# Mutating an antibody Fv against a Paenibacillus phage protein

Our target was a phage protein from Paenibacillus.

Target sequence: MGKLTDLDEAIFDYEGEHGRIPEKVIVSIKYFNELIKDPKARQAVILSHDGSLTIMGIPCEKKPKQTEDYIFE

Starting Fv, numbered sequentially along each chain: VH: EVQLQQSGGELAKPGASVKMSCKSSGYGFEFRQMHWAKQAAGAGLEWIGYINPLNGATAYNAAFKGKATLAADKSSSTAYMAAAALTSEDSAVYYCARFQLAASGYWGQGTTLTVSS VL: DVLMTQAPLTLPVSLGDQASISCRSSQAVIDDDGNTLLEWYLQKPGQSPALLIYKASKRHSGVPDRFSGSGSGTDFTLKISRVEAEDLGVYYCFQKAHVPLTFGGGTKLEIK

Computed backbone of the complex, before any changes:
Amino acid sequence: MGKLTDLDEAIFDYEGEHGRIPEKVIVSIKYFNELIKDPKARQAVILSHDGSLTIMGIPCEKKPKQTEDYIFE
Amino acid sequence: EVQLQQSGGELAKPGASVKMSCKSSGYGFEFRQMHWAKQAAGAGLEWIGYINPLNGATAYNAAFKGKATLAADKSSSTAYMAAAALTSEDSAVYYCARFQLAASGYWGQGTTLTVSS
Amino acid sequence: DVLMTQAPLTLPVSLGDQASISCRSSQAVIDDDGNTLLEWYLQKPGQSPALLIYKASKRHSGVPDRFSGSGSGTDFTLKISRVEAEDLGVYYCFQKAHVPLTFGGGTKLEIK
Repeated sequence: MGKLTDLDEAIFDYEGEHGRIPEKVIVSIKYFNELIKDPKARQAVILSHDGSLTIMGIPCEKKPKQTEDYIFE
Repeated sequence: EVQLQQSGGELAKPGASVKMSCKSSGYGFEFRQMHWAKQAAGAGLEWIGYINPLNGATAYNAAFKGKATLAADKSSSTAYMAAAALTSEDSAVYYCARFQLAASGYWGQGTTLTVSS
Repeated sequence: DVLMTQAPLTLPVSLGDQASISCRSSQAVIDDDGNTLLEWYLQKPGQSPALLIYKASKRHSGVPDRFSGSGSGTDFTLKISRVEAEDLGVYYCFQKAHVPLTFGGGTKLEIK
């Protein structure tokens, strides 16, 4: 429920600091799996046929051993 | 960078309709709600409503139901607000703003509507 | 509708003074996740509103630390520790927890 809001806020903060949206969001497997339990978050996630993934229009990668919920590039 | 650029000022006669635009760039247009607000001269801000460009869903302040109509065109990353049956009370600056779940940090420059009697 | 009441309506100050602006909501402005969805804006003449504070107490990027927001439930405060000339204008509180979204009536910060 709050996981999409937390990510959205982090993107907003990134935008203010960098003057642009992140070029990539790198998420842990655990965070991603919890995020997509929320129907609102699923609407923001697009998985393309070629396996590429976006969230809120930002390219997204899942990183199996990442400890942080998300990292921006 | 995130930018919201609104269409130019409008001069209208009473009873006419107007359609103004808000072109966005620098983010995934369909993934953020677009909100609209009115500010009459010397007055405070009044929320009009929003549109979700992903699915077209809208919500309106009851004060603007029947007055304002919101639309979005994903292909051009542009939101629109139309106002009908104009009166002098509709004269104001109209803002679009990209709202997020936690914050509301990006506003257009405003479109001035003048309804001359 | 949630009524947002600001006080004072006009706040005359000298440069360097502390300023304090209150905002009271007619009901709690908390979403289903417990977030307080209260924002503060500064609008200078001829400009769009500029976000200062979101979630009641978080400064937007680039906002000087002399601005601070506090409060919860229905009572909120914006403080400016040392007013500078660029801080002059009209301040609005804004709730986005309940439709219709509503603004306070504004507080004009001006030089006395």

None of these antibodies was made or tested, so every structure and binding effect is a computed prediction.

## Trial 1: Heavy-chain F31V

Our model estimated that heavy-chain F31V, in CDR-H1, diminished binding relative to the starting design. The phenylalanine had rested against the target's A44, I46, M56 and G57, a largely nonpolar patch, and valine reached only M56. Small gains and losses appeared elsewhere, but the simplest reading was that valine, though hydrophobic, was too short to cover that surface. The starting design remained the running best.

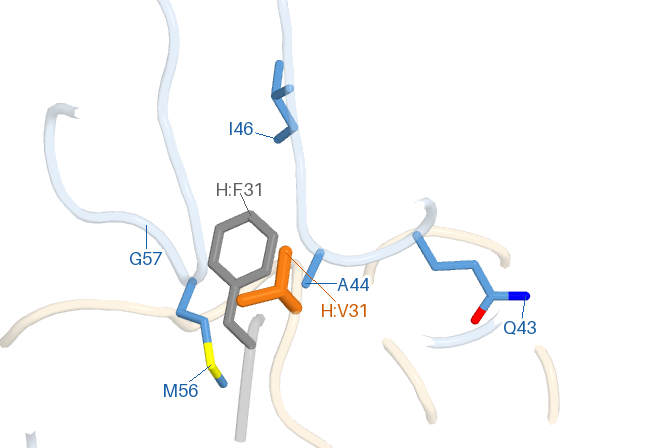
Heavy-chain F31V near the target's A44, I46, M56 and G57, with the old side chain in gray, the new one in orange and target residues in blue. These views use one predicted model apiece and draw its polar contacts as dashes; the text follows the consensus of the predictions, so the two can differ.

## Trial 2: Heavy-chain Y27H

One would expect the heavy-chain Y27H variant, compared with the running best, to bind the target more weakly. This CDR-H1 tyrosine had only grazed the target's I21, and with histidine the model could not place the antibody reliably. So light a contact hardly explained the result; perhaps the tyrosine helped shape its own loop. Y27 stayed.

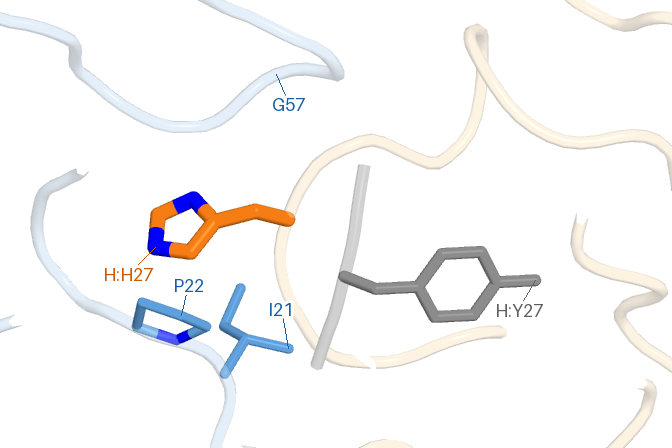
Heavy-chain Y27H with the target's I21, P22 and G57.

## Trial 3: Heavy-chain G105Y

Basically, heavy-chain G105Y pushed predicted binding sharply downward. The glycine, in CDR-H3, had just brushed the target's F12. You might imagine a tyrosine pairing with that ring, but no trustworthy binding arrangement emerged. Possibly there was no room for it, or the loop needed the backbone angles that glycine allows. We kept the glycine.

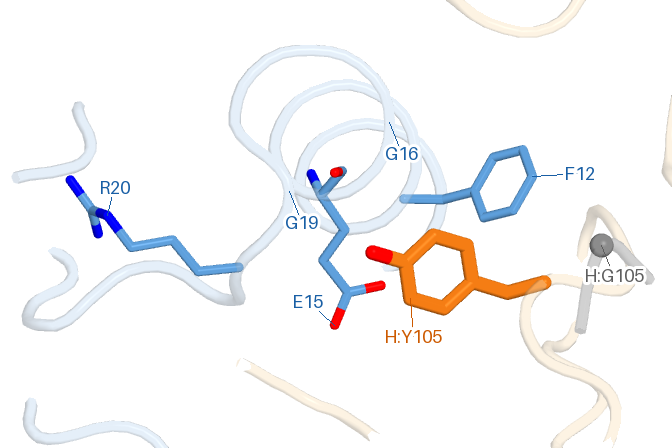
Heavy-chain G105Y with the target's F12, E15 and G16.

## Trial 4: Heavy-chain L101N

The computed binding call for heavy-chain L101N, also in CDR-H3, was a loss. Leucine had lain against L4, T5 and D8 on a target helix, while its backbone hydrogen-bonded to D8. Asparagine kept the backbone bond but gave up the packing. Nearby, heavy-chain Q100 lost its hydrogen bonds to the target's D8, and heavy-chain R98 its salt bridge to E15. A small polar side chain apparently seated the loop less well, and L101 stayed.

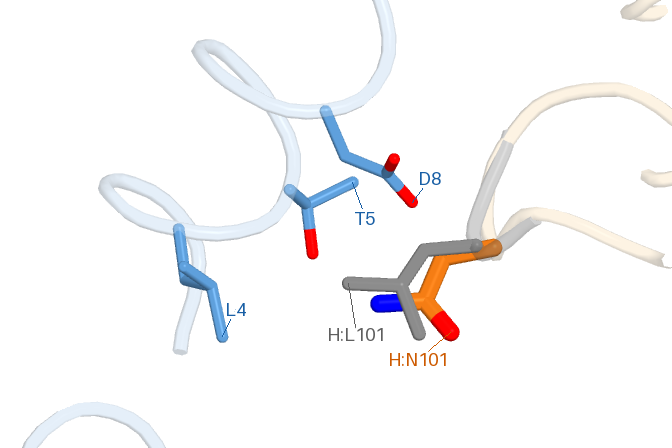
Heavy-chain L101N with the target's L4, T5 and D8.

## Trial 5: Heavy-chain A103L

The way I read the prediction, heavy-chain A103L was a loss for binding. This CDR-H3 alanine had sat against the target's F12, and with leucine the model became unsure how the partners fit together. More hydrophobic bulk helps only where there is space, and I suspect a methyl group already filled this spot. The alanine was retained.

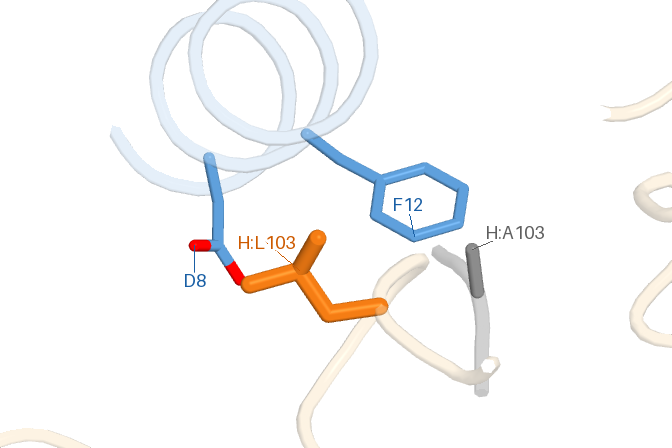
Heavy-chain A103L with the target's D8 and F12.

## Trial 6: Heavy-chain L101M

Our model estimated that heavy-chain L101M left binding about unchanged. Methionine covered the target's L4, T5 and D8 as leucine had, and preserved the backbone hydrogen bond to D8. Set that beside the asparagine, and this CDR-H3 position seemed to need a sizeable nonpolar side chain, with some freedom in shape. With nothing gained, the running best kept leucine.

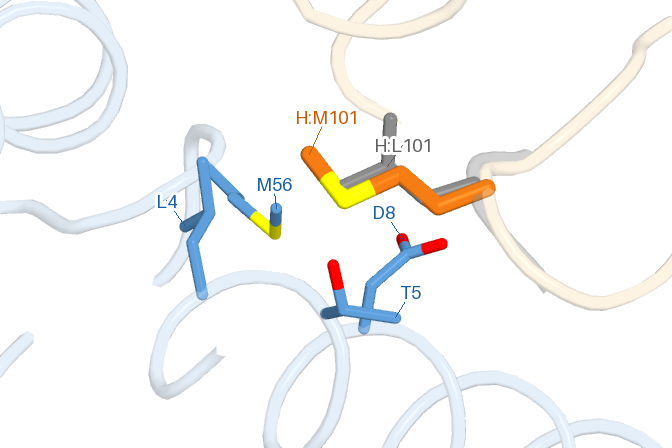
Heavy-chain L101M with the target's L4, T5, D8 and M56.

## Trial 7: Heavy-chain Q100S

One would expect the heavy-chain Q100S variant to bind the target more tightly than the running best. Now, this CDR-H3 glutamine had hydrogen-bonded to both the side chain and backbone of the target's D8, and had pressed against D8 and F12. Serine only skimmed those residues, so the contacts alone did not explain the gain. Perhaps the smaller side chain relieved crowding, or avoided the cost of burying an amide. Q100S entered the running best.

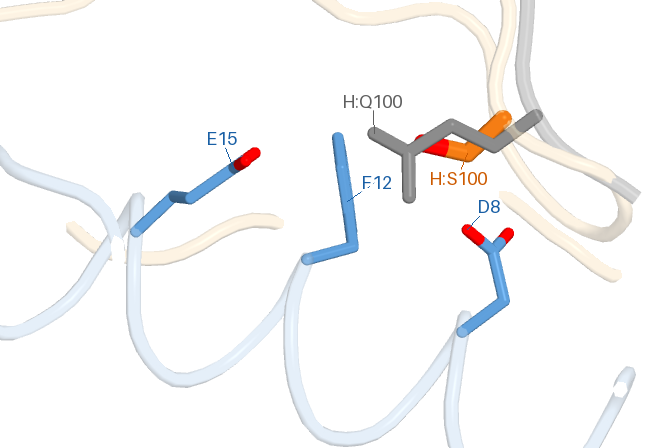
Heavy-chain Q100S with the target's D8, F12 and E15.

## Trial 8: Heavy-chain Y106N

Basically, heavy-chain Y106N moved modelled binding downward. The tyrosine, at the end of CDR-H3, had leaned on the target's F12 and E15, whereas asparagine scarcely reached E15 and left F12 altogether. Heavy-chain L54 also slipped off the target's Q43. The broad aromatic ring probably supplied coverage that a short amide could not, and we kept it.

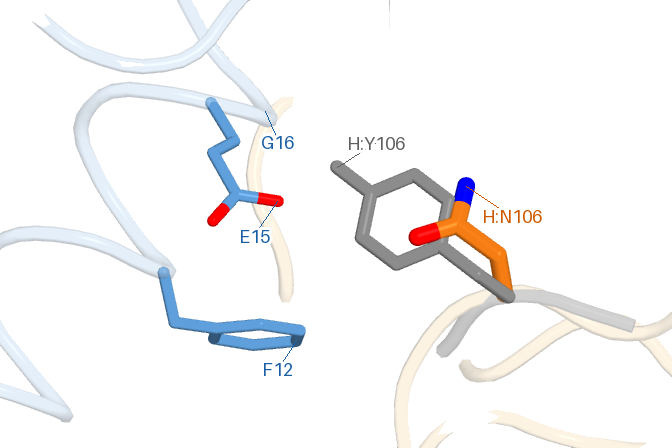
Heavy-chain Y106N with the target's F12, E15 and G16.

## Trial 9: Light-chain K58N

The predicted binding call for light-chain K58N, in CDR-L2, was a large loss. Lysine had formed a salt bridge with the target's E9, and asparagine replaced it with a neutral hydrogen bond. The bridge from heavy-chain R98 to the target's E15 disappeared too, and new packing by heavy-chain Y27 did not compensate. On so acidic a helix, the positive charge likely mattered more than simply having a polar partner. K58 stayed.

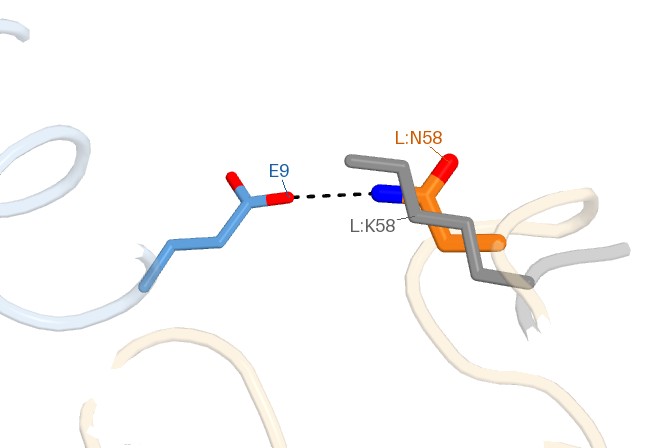
Light-chain K58N with the target's E9.

## Trial 10: Heavy-chain R98I

As I see the modelling, heavy-chain R98I was a major loss for binding. Arginine, at the base of CDR-H3, had paired with the charge of the target's E15, while isoleucine made no lasting contact. Heavy-chain L101 also came away from the target's T5. Notice that heavy-chain S100, A102 and Y106 all gained hydrogen bonds to the target, yet these apparently could not replace the charge pair. We retained the arginine.

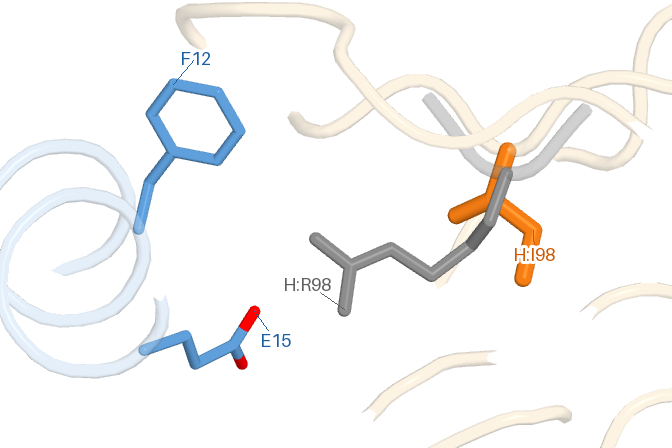
Heavy-chain R98I with the target's F12 and E15.

## Trial 11: Light-chain N35Y

Our model estimated that light-chain N35Y boosted binding. This CDR-L1 asparagine had made no consistent contact with the target. Tyrosine reached across to lie against T5 and hydrogen-bond to D6 and the backbone of G2, a job well suited to a long ring with a hydroxyl tip.

Elsewhere, light-chain D33 and K58 gained salt bridges to the target's K40 and D13, respectively, and light-chain S61 hydrogen-bonded to the backbone of its G16. The gain plausibly came from extending the interface at its edge. N35Y joined heavy-chain Q100S in the running best.

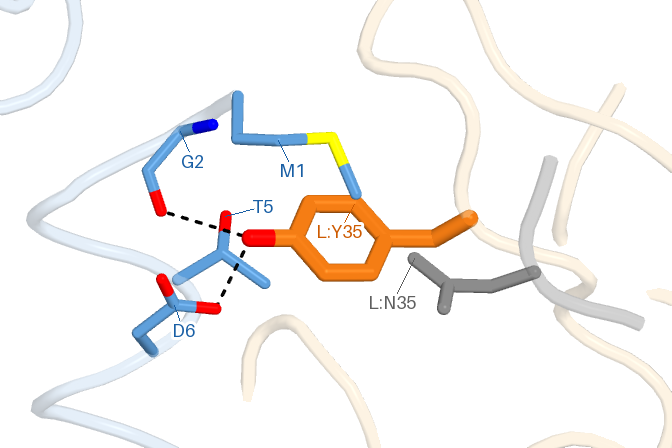
Light-chain N35Y with the target's M1, G2, T5 and D6.

## Trial 12: Heavy-chain N52G

One would expect the heavy-chain N52G variant to bind far more weakly than the running best. The CDR-H2 asparagine had made only glancing contact with the target's Q43, and glycine made none that held. Other contacts shifted: heavy-chain R32 left the target's M56 and bridged to E15, while heavy-chain Y106 lost its packing against E15. I would guess that the asparagine braced the surrounding loops, since its own contact seemed too slight to account for the drop. N52 stayed.

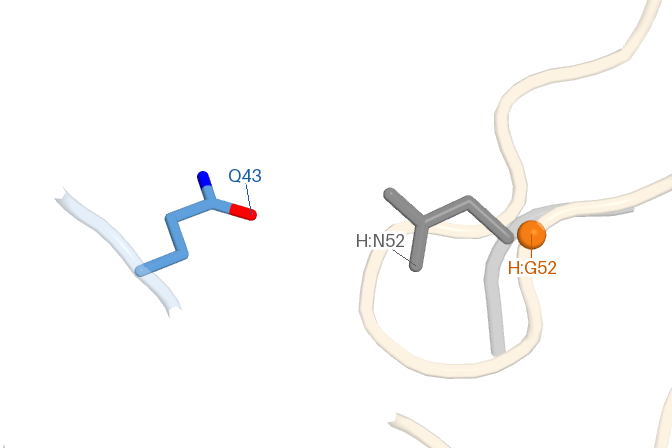
Heavy-chain N52G with the target's Q43.

## Trial 13: Heavy-chain G26D

Basically, heavy-chain G26D drove computed binding steeply downward. The CDR-H1 glycine had been just within reach of the target's I21, and aspartate found no stable partner. Heavy-chain R32 again traded the target's M56 for E15, and light-chain D33 lost its bridge to K40. Aspartate may have strained a turn that needed glycine, or its charge may have been unwelcome near an acidic target; this trial could not separate the two. We kept G26.

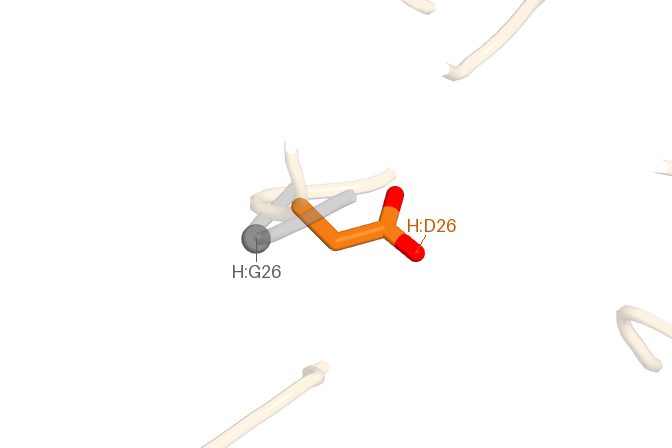
A close-up of heavy-chain G26D, with no target residue near enough to be drawn.

## Trial 14: Heavy-chain G28P

The modelled binding call for heavy-chain G28P was a gain. This CDR-H1 glycine had no persistent target contact, but the proline ring settled against the target's I21 and G57, extending the patch covered by heavy-chain F31. Proline also restricts the backbone, so it may have held the loop in a useful shape. Meanwhile, light-chain Y54 gained a hydrogen bond to the target's E9, and light-chain K58 lost its bridge to D13. G28P was carried forward.

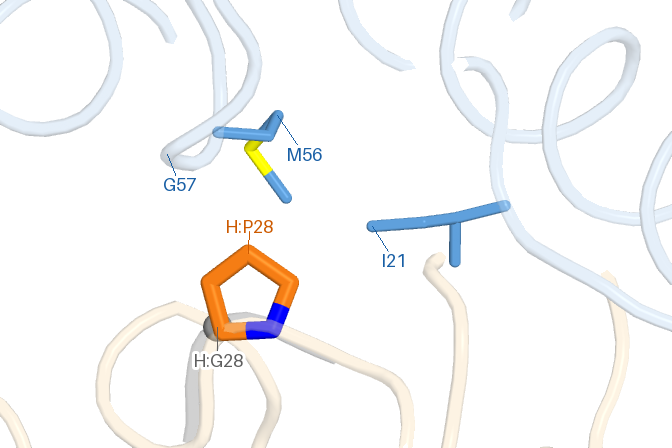
Heavy-chain G28P with the target's I21, M56 and G57.

## Trial 15: Heavy-chain L54Q

The way I read the prediction, heavy-chain L54Q was essentially a non-event for binding. Leucine, in CDR-H2, had rested on the target's Q43. Glutamine did likewise and added a hydrogen bond to that residue's backbone. Such a bond must compete with water, which may be why it brought no clear benefit. The running best kept L54.

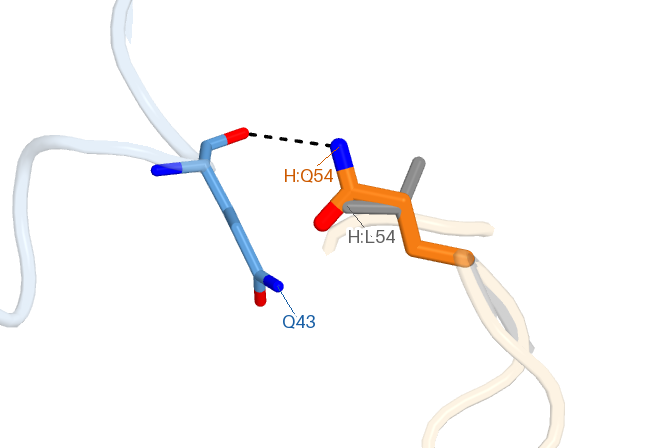
Heavy-chain L54Q with the target's Q43.

## Trial 16: Light-chain K55H

Our model estimated that light-chain K55H diminished binding. This CDR-L2 lysine had lain along the target's E9 and formed a salt bridge with it. Histidine, shorter and mostly neutral, hardly touched E9, and light-chain Y54 lost its hydrogen bond there as well. New hydrogen bonds from heavy-chain S100 and A102 to the target's D8 did not make up the difference. Again, E9 seemed to want a long, positively charged partner, and K55 stayed.

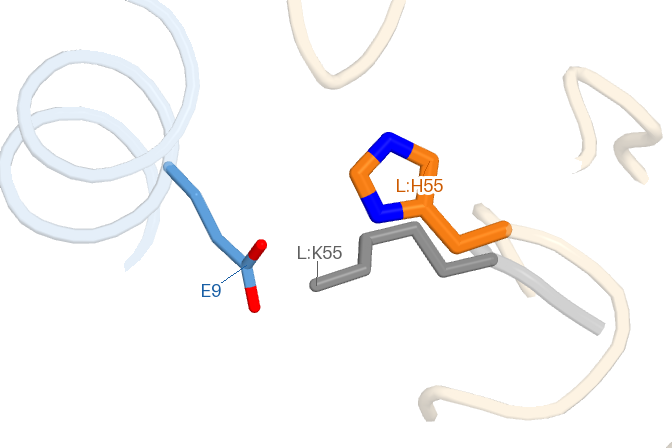
Light-chain K55H with the target's E9.

## What this target wants from a binder

The best design overall combined heavy-chain G28P+Q100S with light-chain N35Y. It was predicted to bind far better than the starting Fv, with a confidently modelled interface.

Final sequence: VH: EVQLQQSGGELAKPGASVKMSCKSSGYPFEFRQMHWAKQAAGAGLEWIGYINPLNGATAYNAAFKGKATLAADKSSSTAYMAAAALTSEDSAVYYCARFSLAASGYWGQGTTLTVSS VL: DVLMTQAPLTLPVSLGDQASISCRSSQAVIDDDGYTLLEWYLQKPGQSPALLIYKASKRHSGVPDRFSGSGSGTDFTLKISRVEAEDLGVYYCFQKAHVPLTFGGGTKLEIK

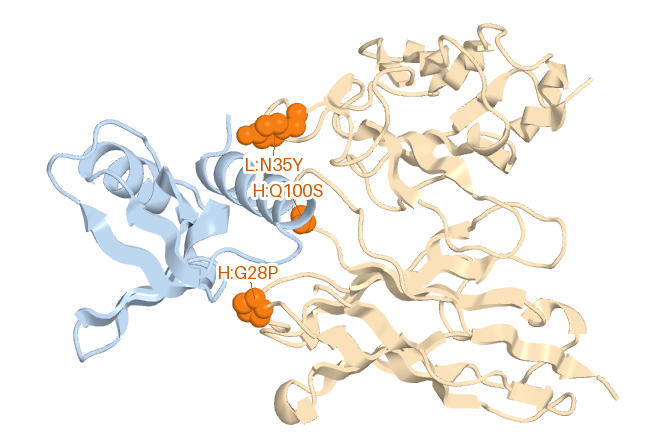
The final complex, with the target in pale blue, the antibody in pale orange and the side chains that differ from the start as orange spheres.

So, what should you take home? The predictions favored positive charges facing the target's acidic helix: heavy-chain R98 at E15, and light-chain K55 and K58 at E9. Heavy-chain R32 similarly paired with the target's D8, although it was never mutated.

They also favored packing matched to the available space. Around the target's F12, that meant an aromatic ring at heavy-chain Y106 but small residues at heavy-chain S100, A103 and G105. The target's L4 and T5 suited leucine or methionine at heavy-chain position 101. Heavy-chain F31 and P28 together covered the target's patch of I21, A44, I46, M56 and G57, while light-chain Y35 offered a ring and a hydroxyl to its N-terminal end. Heavy-chain position 54 accepted either leucine or glutamine.

Finally, the predictions argued against removing those positive charges, shrinking the large packing residues, or crowding F12. They also favored keeping heavy-chain G26, Y27 and N52, which hardly touched the target but may have supported the loops. And extra hydrogen bonds, on their own, were no guarantee of better predicted binding.